# An antibody Fv against a DUF86 domain-containing protein

The binder covers a mostly helical surface of a DUF86 domain-containing protein from Cyanophyceae, formed by the target's first and last helices and its acidic C-terminal tail.

Target sequence: MNRTKYQSIESKIQLILKCLTRLQQFSQISLENYLEDFDQQLIAERLLQVLVEAASDINSDLLVELYQDTPETYFDSFIKAGRRGVINLALAEQLAQAAGMRNRLVHQYDEIDHRIVFAAIPMAVNQFSQYVQAINLYLNRLDESREPGT

Starting Fv: VH: QVQLQESGPGLVKPSETLSVTCTVSGGSISDLKYSWGWIRQPPGKGLEWIGSIINPVVTDYNPSLKSRVTISVDTSKNQFSLKLSSVTAADTAVYYCARTGPFRFGGGSVLFGNYFAHWGQGTLVTVSS VL: DIQMTQSPSTLSASVGDSVTITCRASQSINSKLAWYQQKPGKAPKLLIYKASNLQSGVPSRFSGSGSGTEFTLTISSLQPDDFATYYCQQHLDYPLTFGQGTKLEIK

Every structure and outcome here is computed, and nothing has been measured. H: and L: mark the binder's heavy and light chains, and unprefixed residues belong to the target. Numbering runs sequentially along each chain. Each mutant is compared with the working design, the best so far.

## The light chain and the target's C-terminal end

Q: Is L:N30A + L:K50N predicted to improve, impair or maintain binding?

A: It likely impairs binding greatly. L:N30 in CDR-L1 hydrogen-bonds to E144 and the R141 backbone, while L:K50 in CDR-L2 forms salt bridges with D143 and E147. The mutant cannot be placed reliably, perhaps because it gives up both polar anchors at once.

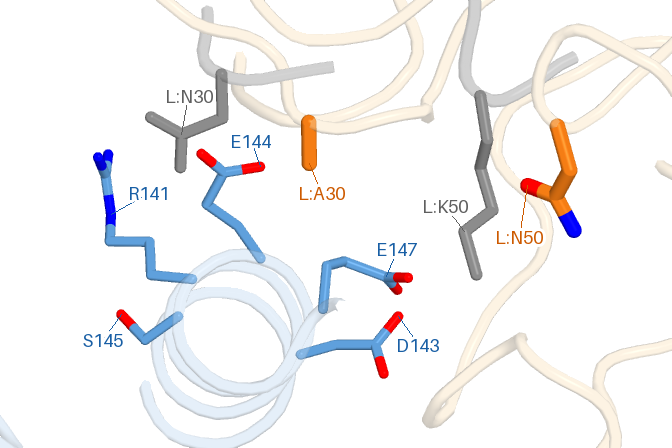
L:N30A + L:K50N near R141, D143, E144 and E147, with old side chains gray, new ones orange and target residues blue. These views use one predicted model apiece and draw its polar contacts as dashes; only those that persist from model to model count as bonds in the text.

Q: Is L:S52N expected to be a stronger binder?

A: No, it is predicted to bind about as well. The CDR-L2 serine hydrogen-bonds to R146, whereas asparagine finds no consistent partner. That bond appears dispensable.

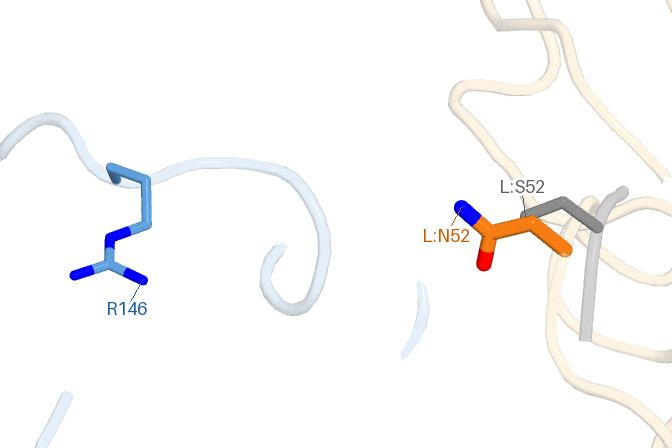
L:S52N near R146.

Q: Is predicted binding worse or better with L:Y49H + L:D93W?

A: Much worse. Framework position L:49 loses its hydrogen bond to E147, and CDR-L3 trades a salt bridge with R141 for tryptophan packing against it. The pose shifts, and either lost polar contact could be responsible.

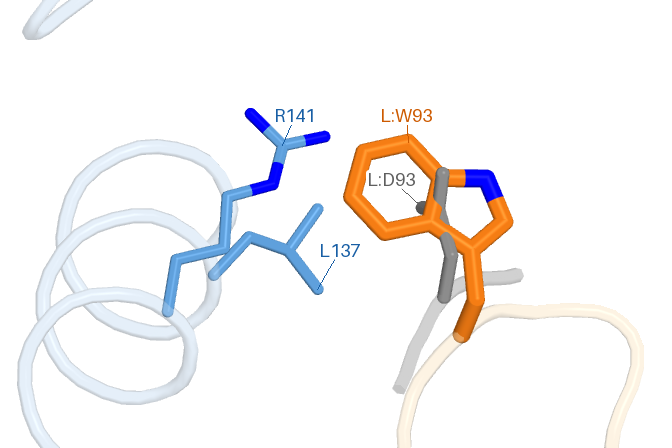
L:D93W near L137 and R141.

## The heavy-chain loops

Q: Should H:G106D + H:L111Y improve, impair or maintain modelled binding?

A: It likely impairs it severely. In CDR-H3, H:G106 grazes D143 and S145, and H:L111 rests against I13 and N136. No dependable pose emerges. Aspartate may be repelled by the acidic tail, or tyrosine may crowd the helices.

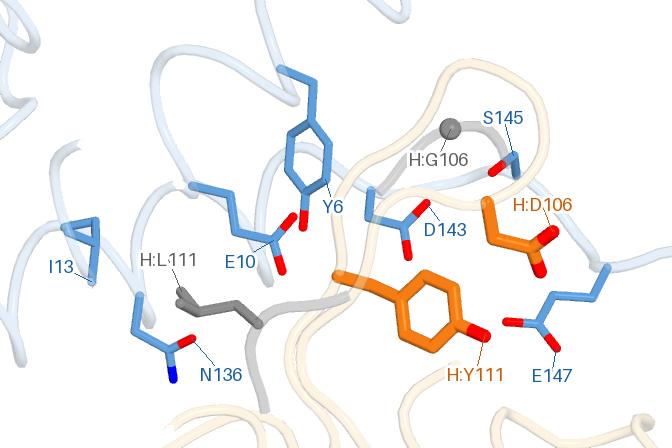
H:G106D + H:L111Y laid onto the earlier design's pose, near I13, N136, D143 and S145.

Q: Does H:G107V make a stronger binder in the model?

A: No, a weaker one. The glycine's backbone hydrogen bond to R3 gives way to a glancing contact, and H:F103 leaves L139, N140 and D143. A branched residue may restrict how CDR-H3 bends.

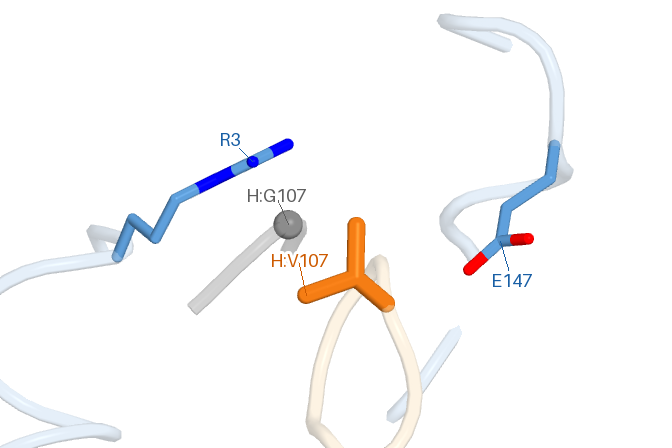
H:G107V near R3 and E147, with the old binder laid onto the new pose.

Q: Is computed binding worse or better with H:V58I + H:N114L?

A: Better, and this becomes the working design. In CDR-H2, isoleucine keeps valine's contacts with S129 and Q133 and also reaches the hydrophobic V132. Position H:114 in CDR-H3 only skims N136, L137 and N140, before and after, while nearby H:F112 gains a backbone hydrogen bond to N136. Neither substitution can be credited alone.

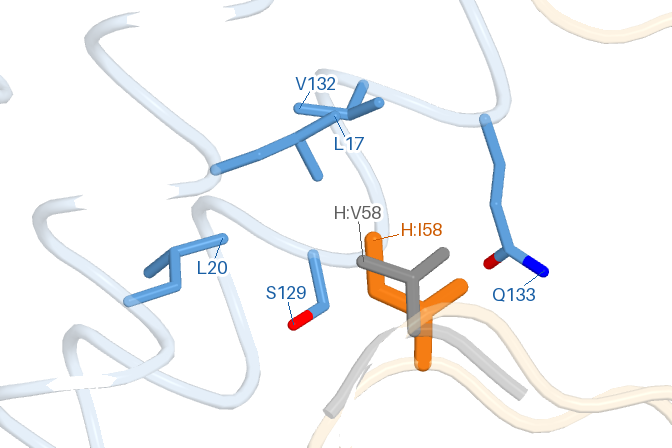
H:V58I near S129, V132 and Q133.

Q: Is H:N55I + H:L111I expected to improve, impair or maintain binding?

A: It likely maintains it. CDR-H2 loses the H:N55 hydrogen bond to T21, and H:111 loosens against I13. New packing of H:P56 against L20 and H:F112 against L17 may compensate.

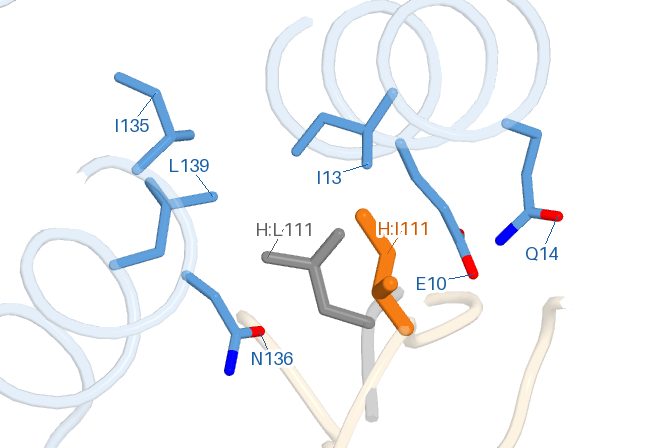
H:L111I near I13, N136 and L139.

## CDR-L3 and the last helix

Q: Is L:Y94M a stronger binder by prediction?

A: No, about the same. Methionine lies against L137 as tyrosine does, suggesting that hydrophobic cover matters more here than the ring itself.

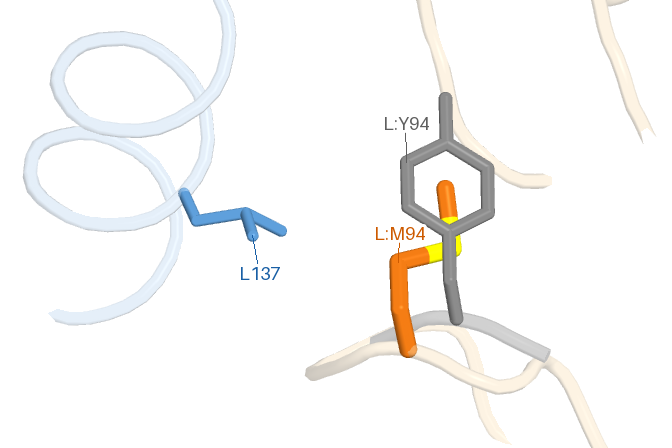
L:Y94M near L137.

Q: Is modelled binding worse or better with L:L92P?

A: Far worse. Leucine leans on R141 and its backbone hydrogen-bonds to N140, but proline merely brushes L137. The neighboring L:H91 also loses its backbone bond to N140, so proline's rigid ring probably distorts the loop.

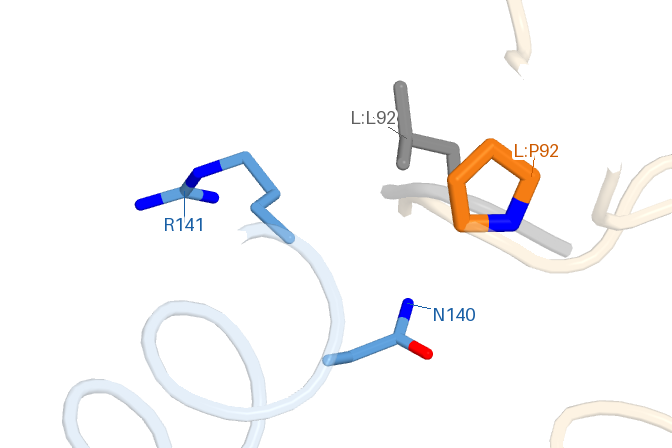
L:L92P near N140 and R141.

## Around the target's two ends

Q: Is H:G106D + L:K50R predicted to improve, impair or maintain binding?

A: It likely impairs it. Aspartate gains a salt bridge with R3, and arginine preserves lysine's bridge with D143. Yet the pose shifts, and H:F103 comes away from L139, N140 and D143. The lost packing may outweigh the new charge pair, though either substitution could cause it.

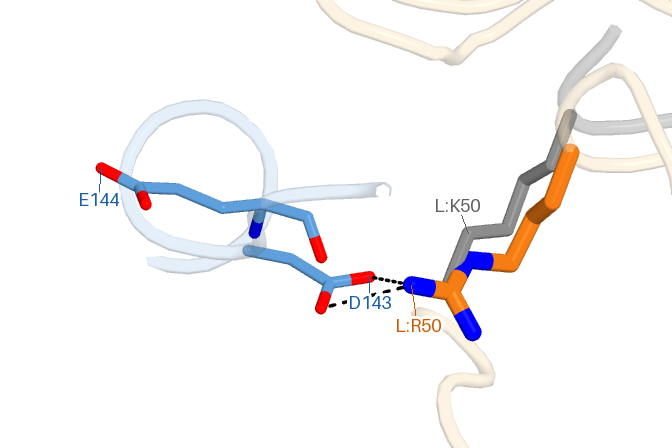
L:K50R near D143 and E144.

Q: Should H:T59D + H:G106S be a stronger binder?

A: No, predicted binding is about equal. Serine adds a hydrogen bond to S145 where glycine only grazes R3. In CDR-H2, H:59 loses its faint contact with Q133, and H:D60 loses its hydrogen bond there. Gain and loss may cancel.

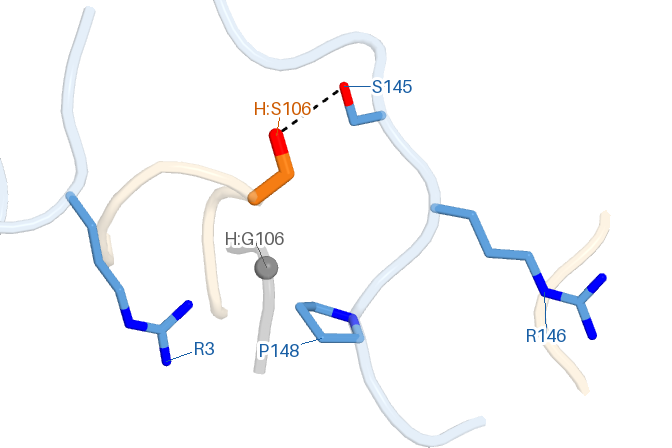
H:G106S near R3 and S145.

## The heavy chain along the last helix

Q: Is predicted binding worse or better with H:I58Y?

A: Better, and the substitution is carried forward. Isoleucine contacts S129, V132 and Q133, whereas tyrosine lies against S129 and Q130. H:I54 now meets Q133, and H:N55 reaches L17 and the S129 backbone. A broad ring with a hydroxyl seems to suit this polar stretch and help seat CDR-H2.

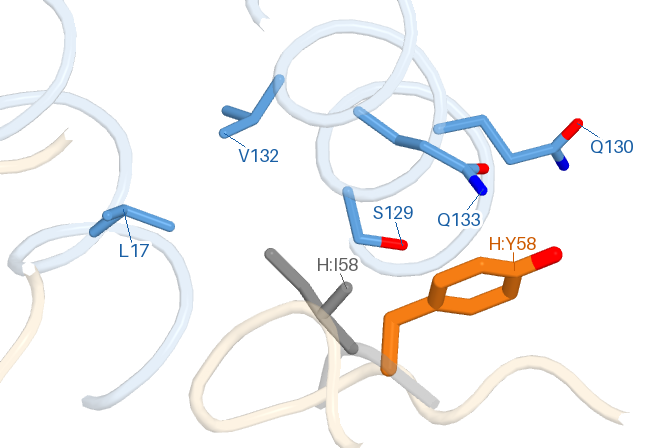
H:I58Y near S129, Q130, V132 and Q133.

Q: Is H:F103L expected to improve, impair or maintain binding?

A: It likely improves it, and joins the working design. Leucine touches L139, N140 and D143 just as phenylalanine does, so the local contacts do not explain the gain. The smaller side chain may let the interface settle, since H:Y58 gains a hydrogen bond to Q133 and H:F112 regains packing against N136.

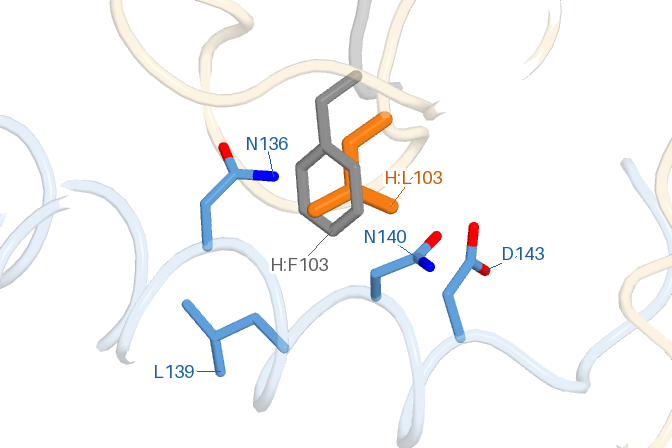
H:F103L near L139, N140 and D143.

## The light-chain tyrosines

Q: Is L:Y49F predicted to bind more strongly?

A: No, more weakly. Tyrosine touches and hydrogen-bonds to E147, while phenylalanine makes no lasting contact. Only the hydroxyl is removed, so it probably holds this part of the tail.

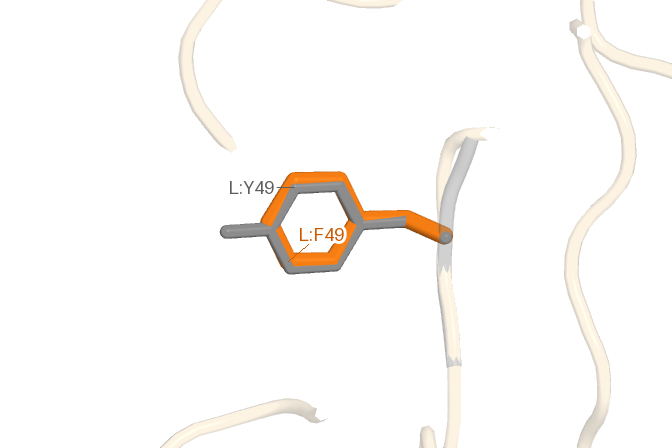
L:Y49F, with the old binder laid onto the new pose and no target residue close enough to draw.

Q: Is computed binding worse or better with L:Y94H?

A: Much worse. Tyrosine now covers Q133 and L137, but histidine leaves L137 and scarcely reaches Q133. Methionine's earlier tolerance suggests that histidine is too short or too polar for this patch.

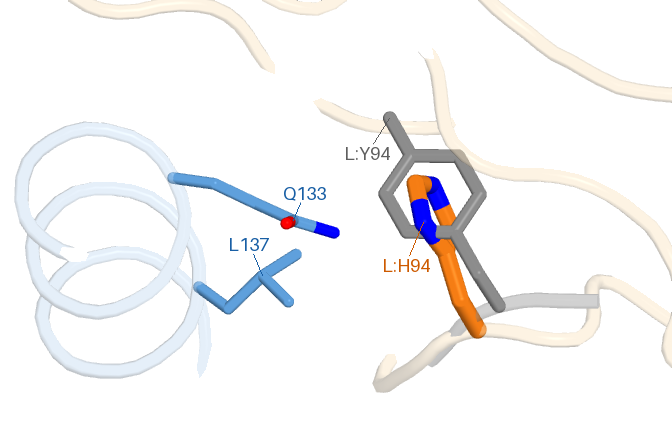
L:Y94H near Q133 and L137.

## Across both helices

Q: Should H:P56L + H:L111F improve, impair or maintain modelled binding?

A: It likely impairs it. CDR-H2 loses proline's light contact with T21 and Q24. H:L111 sits against E10, N136 and L139, whereas phenylalanine meets I13 and N136, and the backbones of H:G107 and H:V110 lose their hydrogen bonds to E10. The ring may displace CDR-H3, though its effect is not isolated.

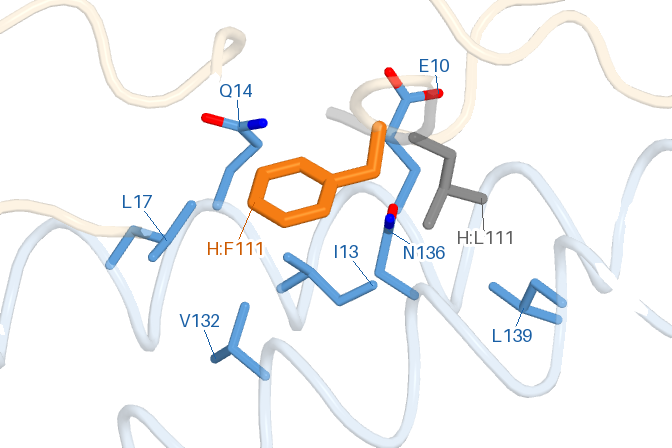
H:L111F near E10, I13, N136 and L139.

Q: Is H:Y58K + L:N30L expected to be a stronger binder?

A: No, it is predicted to be far weaker. Lysine still touches Q133 but lacks tyrosine's hydrogen bond and its packing against S129 and Q130, and neighboring CDR-H2 contacts fall away. At L:30, leucine firms up a faint contact with R141. The CDR-H2 losses are a plausible but unproven cause.

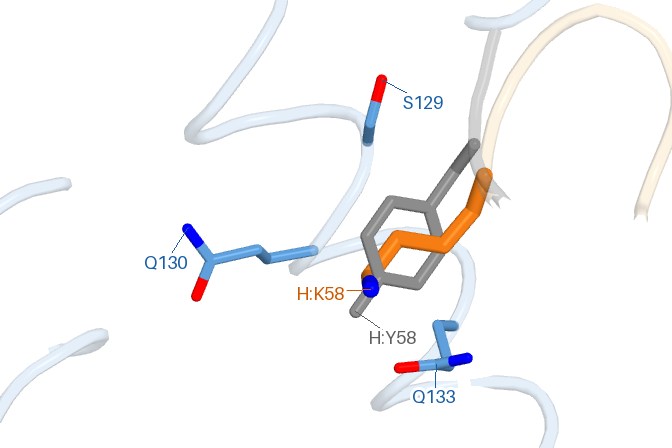
H:Y58K near S129, Q130 and Q133.

## What this target wants from a binder

The best design carries H:V58Y + H:F103L + H:N114L. Its interface is modelled with confidence, and its predicted binding is far better than the starting Fv's.

Final Fv: VH: QVQLQESGPGLVKPSETLSVTCTVSGGSISDLKYSWGWIRQPPGKGLEWIGSIINPVYTDYNPSLKSRVTISVDTSKNQFSLKLSSVTAADTAVYYCARTGPLRFGGGSVLFGLYFAHWGQGTLVTVSS VL: DIQMTQSPSTLSASVGDSVTITCRASQSINSKLAWYQQKPGKAPKLLIYKASNLQSGVPSRFSGSGSGTEFTLTISSLQPDDFATYYCQQHLDYPLTFGQGTKLEIK

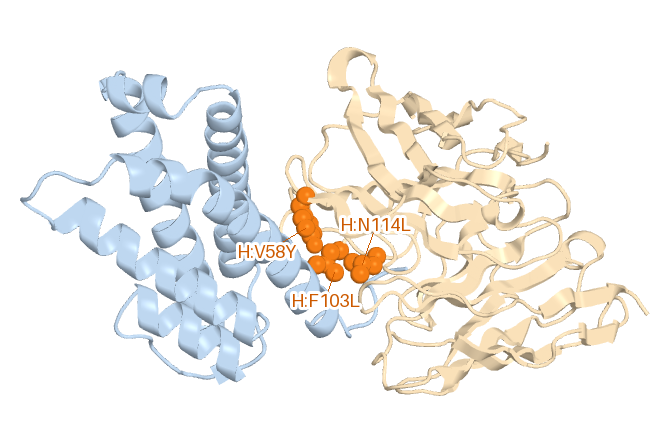
The final complex, with the target pale blue, the binder pale orange and side chains that differ from the start as orange spheres.

Along the last helix, the predictions favor tyrosine at H:58 against S129, Q130 and Q133, leucine at H:103 against L139, N140 and D143, and a large hydrophobic side chain at L:94 over L137. They also favor preserving the backbone bonds from L:H91 and L:L92 to N140. H:L114 is retained, but its own contribution is unknown.

On the first helix, the favored CDR-H3 keeps glycine at H:107, an aliphatic residue at H:111 and backbone hydrogen bonds to E10. At the acidic tail, the favored design pairs L:K32 and L:K50 with D143, and H:R104 and the L:Y49 hydroxyl with E147.

The predictions argue against proline at L:92, histidine at L:94, valine at H:107 and phenylalanine at L:49. Aspartate at H:106, aromatic rings at H:111, lysine at H:58 and replacements of L:N30 or L:K50 also look unfavorable, although each appears only alongside another substitution.